Substitutions in a minibinder against molybdopterin synthase catalytic subunit 1

The target was molybdopterin synthase catalytic subunit 1 from Actinomycetes, an enzyme subunit of molybdenum cofactor biosynthesis. The binding site consisted of several strands with adjoining loops and helical residues.

Target sequence, possibly one domain of the protein: MLRTSARVTDGSLRVDDMLAAVADPAVGGVGMFVGLVRDHDPAGPGSAVRWLEYSAHPTAEDTLAALVAEVAGAYDVLIARAEHRIGRLAVGDVAVTVAVGAAHRAPALDACRVLIDRIKSEVPIWKRQSFADGVTGWVGL

Starting minibinder, 80 residues: EYEIEFDGKTLKAVYQADENKAGYDPLVLDAGDKTYLILIKDNEAVVLVIDEEGKTSPLDDGLSKEDKEKILKALEELKQ

Computed backbone of the complex, before any changes:
Amino acid sequence: MLRTSARVTDGSLRVDDMLAAVADPAVGGVGMFVGLVRDHDPAGPGSAVRWLEYSAHPTAEDTLAALVAEVAGAYDVLIARAEHRIGRLAVGDVAVTVAVGAAHRAPALDACRVLIDRIKSEVPIWKRQSFADGVTGWVGL
Amino acid sequence: EYEIEFDGKTLKAVYQADENKAGYDPLVLDAGDKTYLILIKDNEAVVLVIDEEGKTSPLDDGLSKEDKEKILKALEELKQ
């Protein structure tokens, strides 16, 4: 039976916890995406990023959960989970993790890629960046 | 460019046209010590209050009908 879950949290995201969450004796492959806060944004003013803030609509966790279930249901996979952090993050912090466990690598990787792409466009979470030169601005995921 | 009376203050409203997603239009009001991120869909609005440390909370007493009407008007004007 396919198992899916999601979380939107102001706590730190840990990659090893995500890998454990999709572990099962029947899982032979895991597709994973880890989104990190980096010090440069191509859309920004060219200054290094000082911090990022994520803000989520109250329905974001339910939306994320529904999306994980929908996408995972379209592939031959066993377990799928997504987590998104909110609040203020520093460079190097984990902002989003996606993991999909399947018997074989291809559906795990395919579902993971589709899932992260759709999270960025469909889940109501917004990002504000602050740069070393003091400029701030709102961007998408 | 557009000013709105909100939370007892006159605030500049900014529409983030490139940041609409999941069907929401985002309107931002900067009050200095806090920022209001207003997410608008289907003539309904949700207000996220963001403090100086980036922590998000709901609007304490919710969004009054009068304030919602002002927000919807501001969005309509700014989207032109």

In the starting complex, the binder's strands laid mostly nonpolar side chains against target S55, H57, P58, W126 and W138, while its loops reached target R88, E122, P124 to W126, and W138 to G140. All structures were computed, and each effect described reflects a prediction of interface quality rather than a measurement. Each variant was made from the running best, initially the starting design.

(1) D42->N removed the charge from a binder loop residue that had no stable contact with the target. Predicted binding was flat against the running best, and the substitution was not kept. N42 likewise made no lasting contact, so this position probably lay too far from the target for its charge to matter.

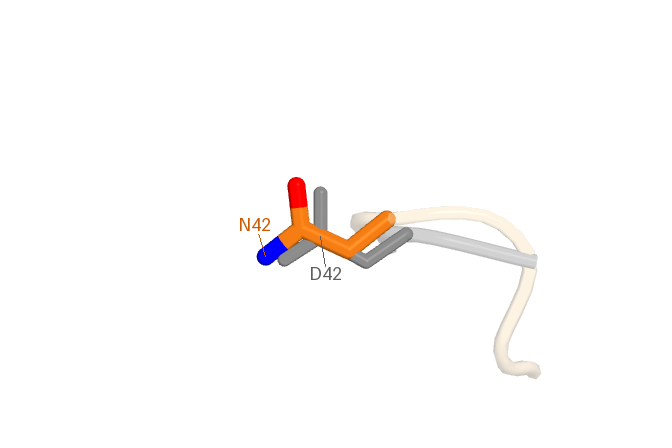
Binder D42->N, with the old side chain gray and the new one orange; target residues, blue in close-ups, are too distant to be drawn here. The close-ups each come from a single predicted structure, whose polar contacts are dashed; some don't hold up in repeat predictions, and the text doesn't count them.

(2) T56->H replaced a binder strand threonine that only grazed target S55. With histidine present, the binder's predicted hold on the target tightened greatly, and this variant became the running best. H56 packed against target S55 and I86 and hydrogen-bonded to the backbone of target A56. The imidazole ring apparently spanned a gap that threonine could not, supplying both a packing surface and a polar group.

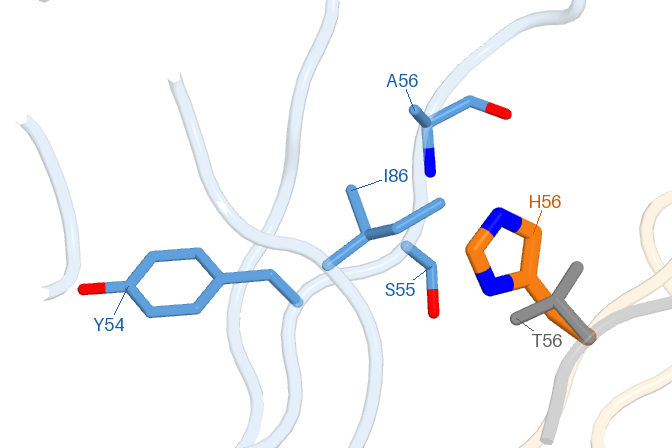
Binder T56->H with target Y54, S55, A56 and I86.

(3) P26->V changed a binder strand proline that rested on target W126. The substitution moved predicted binding essentially nowhere, and proline was retained. V26 rested on the same tryptophan, and binder K21 gained a hydrogen bond to the backbone of target V123 without evident benefit. One compact nonpolar side chain seemed able to stand in for the other.

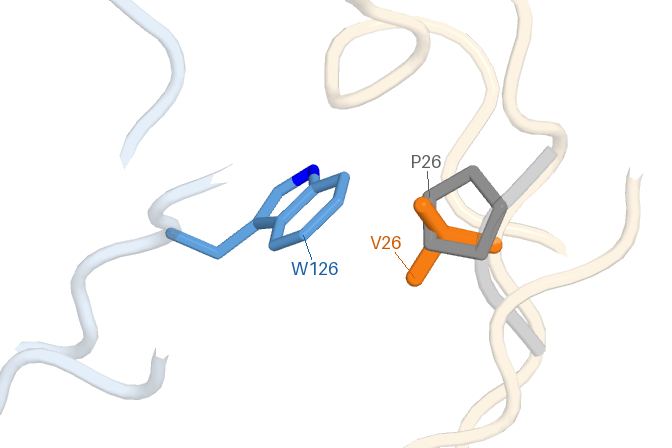
Binder P26->V with target W126.

(4) G54->Y added an aromatic ring at a binder strand glycine that made only glancing contact with target E53, G87 and R88. It appeared to hurt predicted binding severely and was discarded. Y54 lay against target W51, E53 and R88, but the backbone hydrogen bond from binder E52 to target R88 was lost. Glycine's small size or conformational freedom may have let the neighbouring binder loop settle against that arginine.

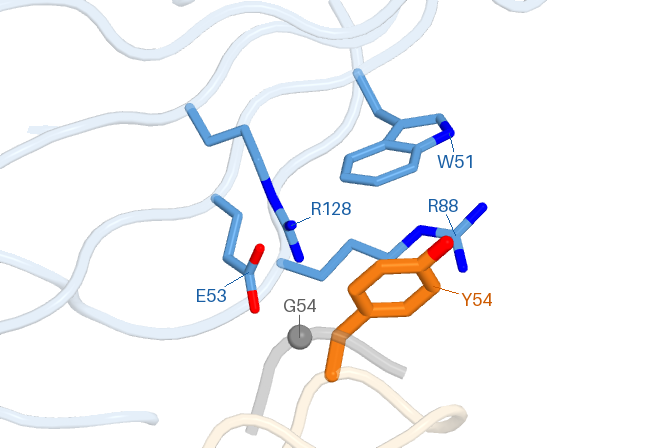
Binder G54->Y with target W51, E53, R88 and R128.

(5) L48->R put a long, charged side chain in place of a binder strand leucine that packed against target S55. The net result was much poorer predicted binding, so leucine stayed. R48 contacted target P58 instead. Binder Q16 and I50 lost their packing with target W138, and binder H56 exchanged its hydrogen bond to the target A56 backbone for one to target S55. Arginine probably did not fit the space that leucine filled and so disturbed its neighbours.

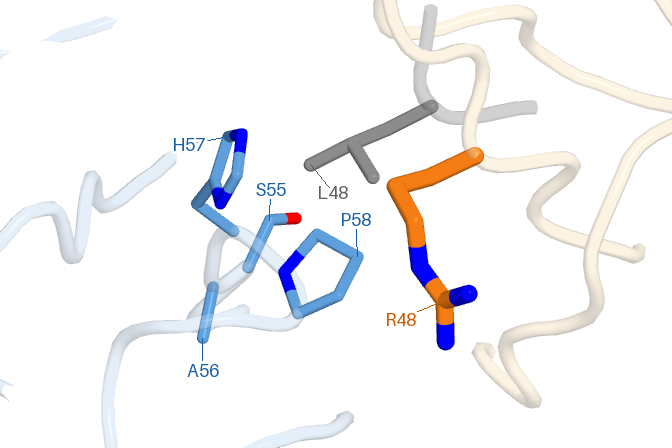
Binder L48->R with target S55, A56, H57 and P58.

(6) K21->L replaced a binder loop lysine that lay against target V123 and W126 and hydrogen-bonded to the backbone of target I125. In this variant, predicted recognition of the target was far poorer, and lysine was kept. The binder could not be placed reliably, leaving the contacts of L21 unknown. Leucine offers a nonpolar surface but no amino group to donate to a backbone carbonyl, which may explain the loss.

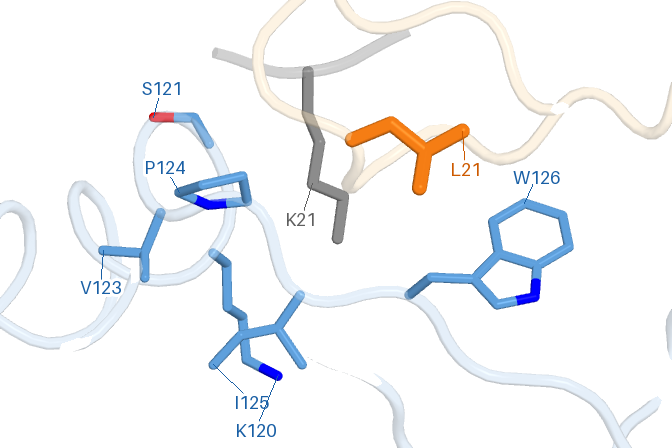
Binder K21->L with target K120, S121 and V123 to W126.

(7) P58->V altered a binder strand proline that touched the target's own P58. Computed binding was about level with the running best, which remained unchanged. Binder V58 met the same target proline, suggesting that this nonpolar contact did not depend on the binder having a proline ring there.

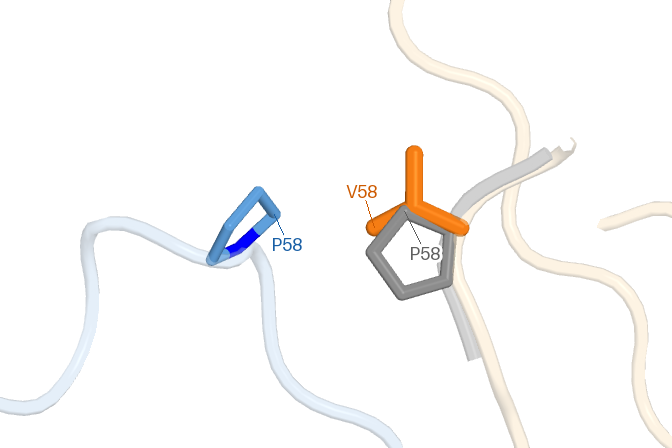
Binder P58->V with target P58.

(8) P26->Y placed a large aromatic residue at the binder proline that sat on target W126. With tyrosine present, the modelled hold on the target loosened greatly, and the substitution was dropped. Y26 contacted target W126 and R128, and the binder shifted on the target. Binder V28 and L37 lost contact with target W138, and binder T35 lost its hydrogen bond to target R128, although binder H56 gained packing with target E53 and a hydrogen bond to target S55. Since valine had been tolerated, the likely cause was tyrosine's bulk.

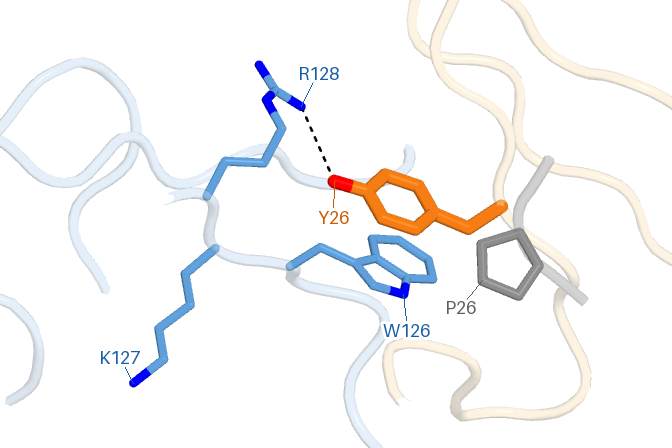
Binder P26->Y with target W126, K127 and R128.

(9) E53->Q neutralized a binder loop glutamate whose backbone hydrogen-bonded to target R88. This pushed predicted binding neither up nor down appreciably, and it was not adopted. Binder Q53 only brushed target E53 and R88. Neither the negative charge nor that particular hydrogen bond appeared to contribute much.

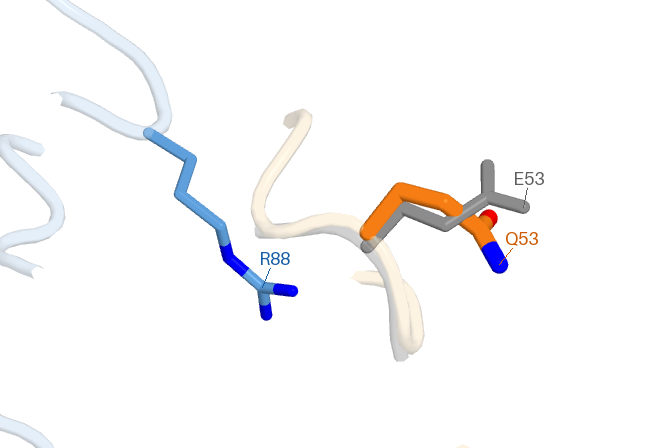
Binder E53->Q with target R88.

(10) L39->Q introduced a polar amide at a binder strand leucine that packed against target H57 and W126. It appeared to damage predicted binding badly and was set aside. No dependable bound arrangement emerged. Glutamine is close to leucine in size, so the loss more likely reflected the cost of burying a polar group against these target rings.

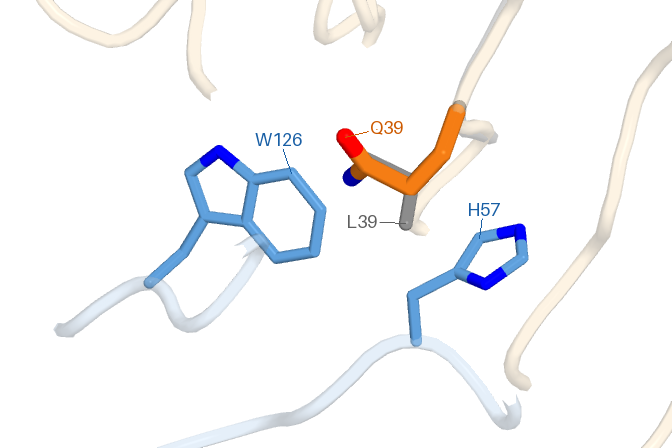
Binder L39->Q with target H57 and W126.

(11) E53->A shortened the binder loop glutamate that bonded through its backbone to target R88. Overall, predicted binding was essentially unaffected, and glutamate was retained. Binder A53 preserved the hydrogen bond, as a main-chain interaction would allow. Together with the glutamine variant, this suggested that the side chain was largely dispensable.

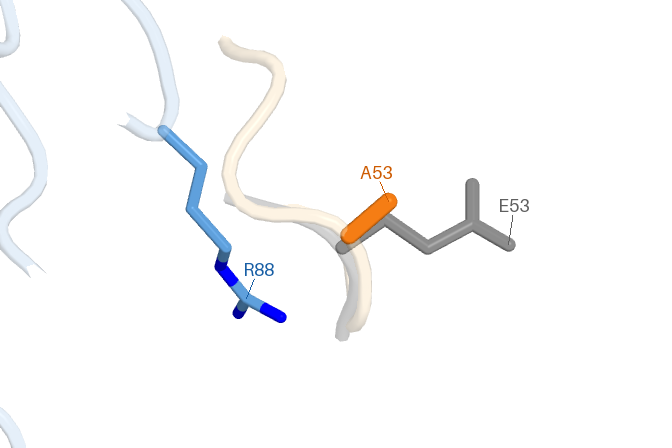
Binder E53->A with target R88.

(12) L39->R placed a positive charge at the binder leucine lying against target H57 and W126. Modelled recognition of the target was far poorer in this variant, and leucine stayed. The complex was too uncertain for contacts to be assigned. Arginine can stack on aromatic rings, but the results for both arginine and glutamine pointed to a need for a hydrophobic side chain here.

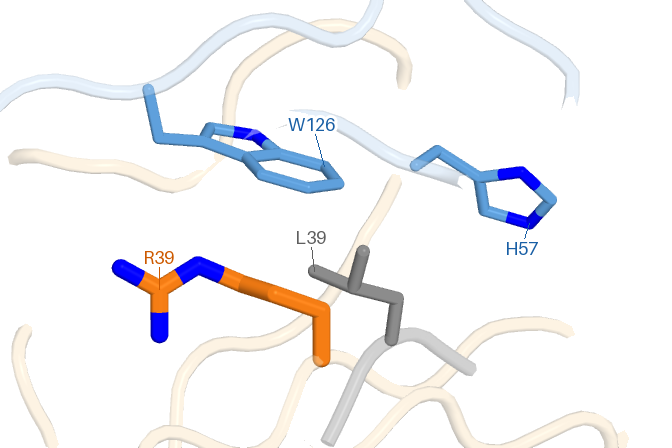
Binder L39->R with target H57 and W126.

(13) L37->A trimmed a binder strand leucine that touched both target W126 and W138. Predicted binding was sharply down against the running best, and the variant was discarded. Its position on the target could not be established with confidence. A methyl group was presumably too small to bridge the tryptophans, leaving a gap in the hydrophobic centre of the interface.

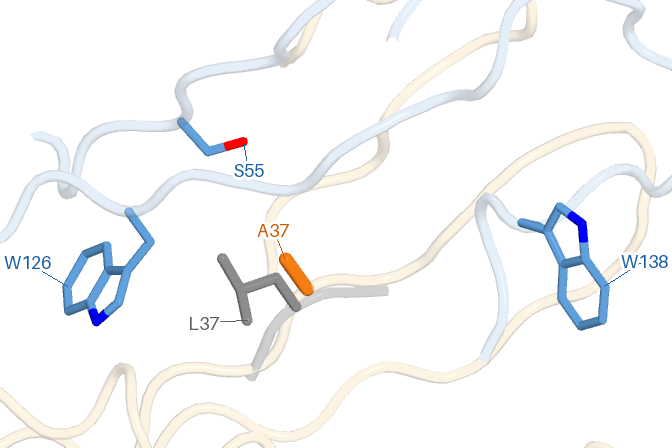
Binder L37->A with target S55, W126 and W138.

(14) H56->N replaced the binder histidine that packed against target S55 and I86 and bonded to the backbone of target A56. With asparagine in place, the predicted hold on the target loosened markedly, so histidine was kept. N56 touched and hydrogen-bonded to target S55 but reached neither I86 nor the A56 backbone, while binder K21 gained contact with target L141. Hydrogen bonding alone seemed insufficient without the reach and packing of the ring, consistent with the original threonine also faring worse than histidine.

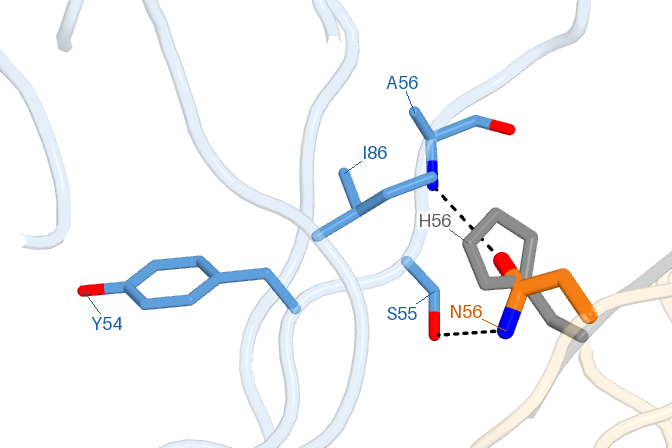
Binder H56->N with target Y54, S55, A56 and I86.

(15) E19->M put a flexible nonpolar side chain in place of a binder loop glutamate. E19 had touched target V139, hydrogen-bonded to the backbone of target G140, and bonded through its own backbone to target W126. The substitution pushed predicted binding upward, and this variant became the running best. M19 kept the backbone bond and packed against target W126 and W138, giving up the V139 and G140 contacts. Binder Q16 switched from packing against target W138 to bonding with its backbone, and binder D18 gained contact with target G140 and a backbone-to-backbone hydrogen bond with target L141. Methionine probably suited the indole rings better than a carboxylate did, and the rearranged loop contacts may also have helped.

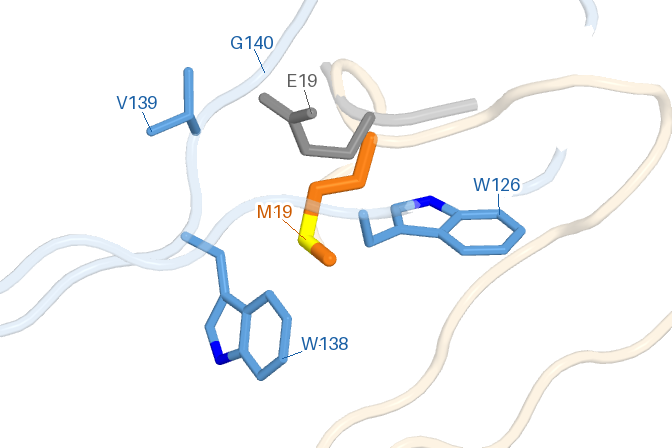
Binder E19->M with target W126, W138, V139 and G140.

(16) L37->I exchanged the binder leucine bridging target W126 and W138 for its beta-branched isomer. It appeared to hurt predicted binding greatly and was not kept. I37 contacted only target W138. Binder D18 lost its contacts with target G140 and L141, and binder Q16 reverted from hydrogen bonding to packing at target W138. New packing of binder P26 with target W138 and a hydrogen bond from binder H56 to target S55 did not compensate. Taken with the alanine variant, this implied that spanning the tryptophans required leucine's shape as well as its hydrophobicity.

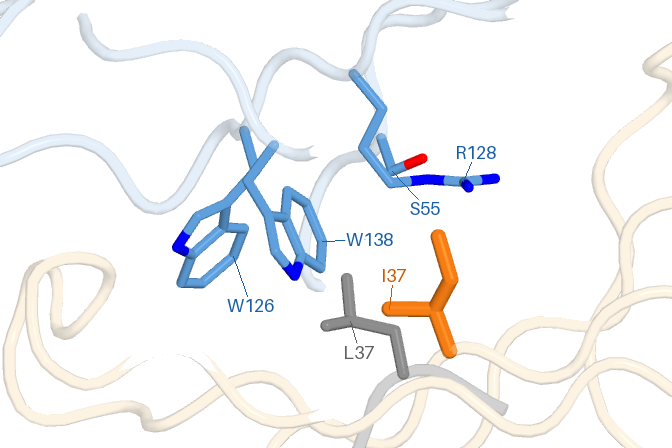
Binder L37->I with target S55, W126, R128 and W138.

The best design overall carried E19->M/T56->H. It was predicted to bind far better than the starting design, and its interface was modelled with confidence.

Final sequence: EYEIEFDGKTLKAVYQADMNKAGYDPLVLDAGDKTYLILIKDNEAVVLVIDEEGKHSPLDDGLSKEDKEKILKALEELKQ

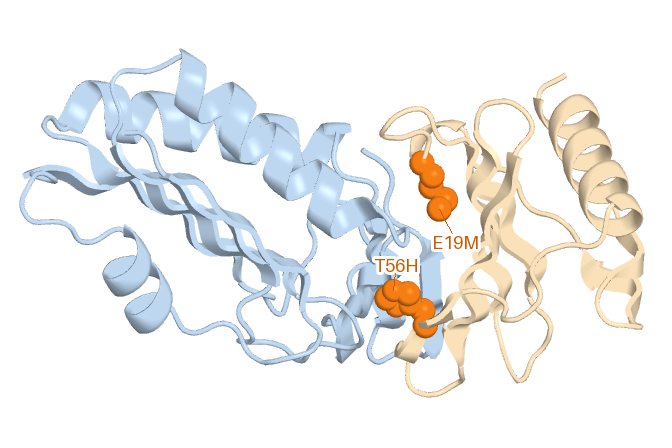
The final complex, with the target pale blue, the binder pale orange, and the side chains changed by E19->M/T56->H as orange spheres.

The predictions favored a binder that covered target W126, W138 and H57 with closely fitting nonpolar side chains. On the binder, that meant methionine at 19 and leucine at 37 against both tryptophans, leucine at 39 against target H57 and W126, and a compact proline or valine at 26. Around this centre they favored residues able to reach the target's backbone: binder K21, which in the final complex bonded to target K120, V123 and I125, and binder H56, which bonded to target A56 while packing against S55 and I86. Leucine was preferred at binder position 48, beside target S55 and A56, and glycine at 54, near target R88, although each was compared with only one alternative. Binder Y24 and T35 added hydrogen bonds to target H57 and R128, respectively, but were not varied.

Binder positions 42, 53 and 58 tolerated the substitutions tried, without predicted gain. The changes to avoid, according to the predictions, were polar or charged residues at 39, arginine at 48, aromatic bulk at 26 or 54, a shorter or differently branched side chain at 37, a small polar residue at 56, and replacement of the lysine at 21 with a purely nonpolar side chain.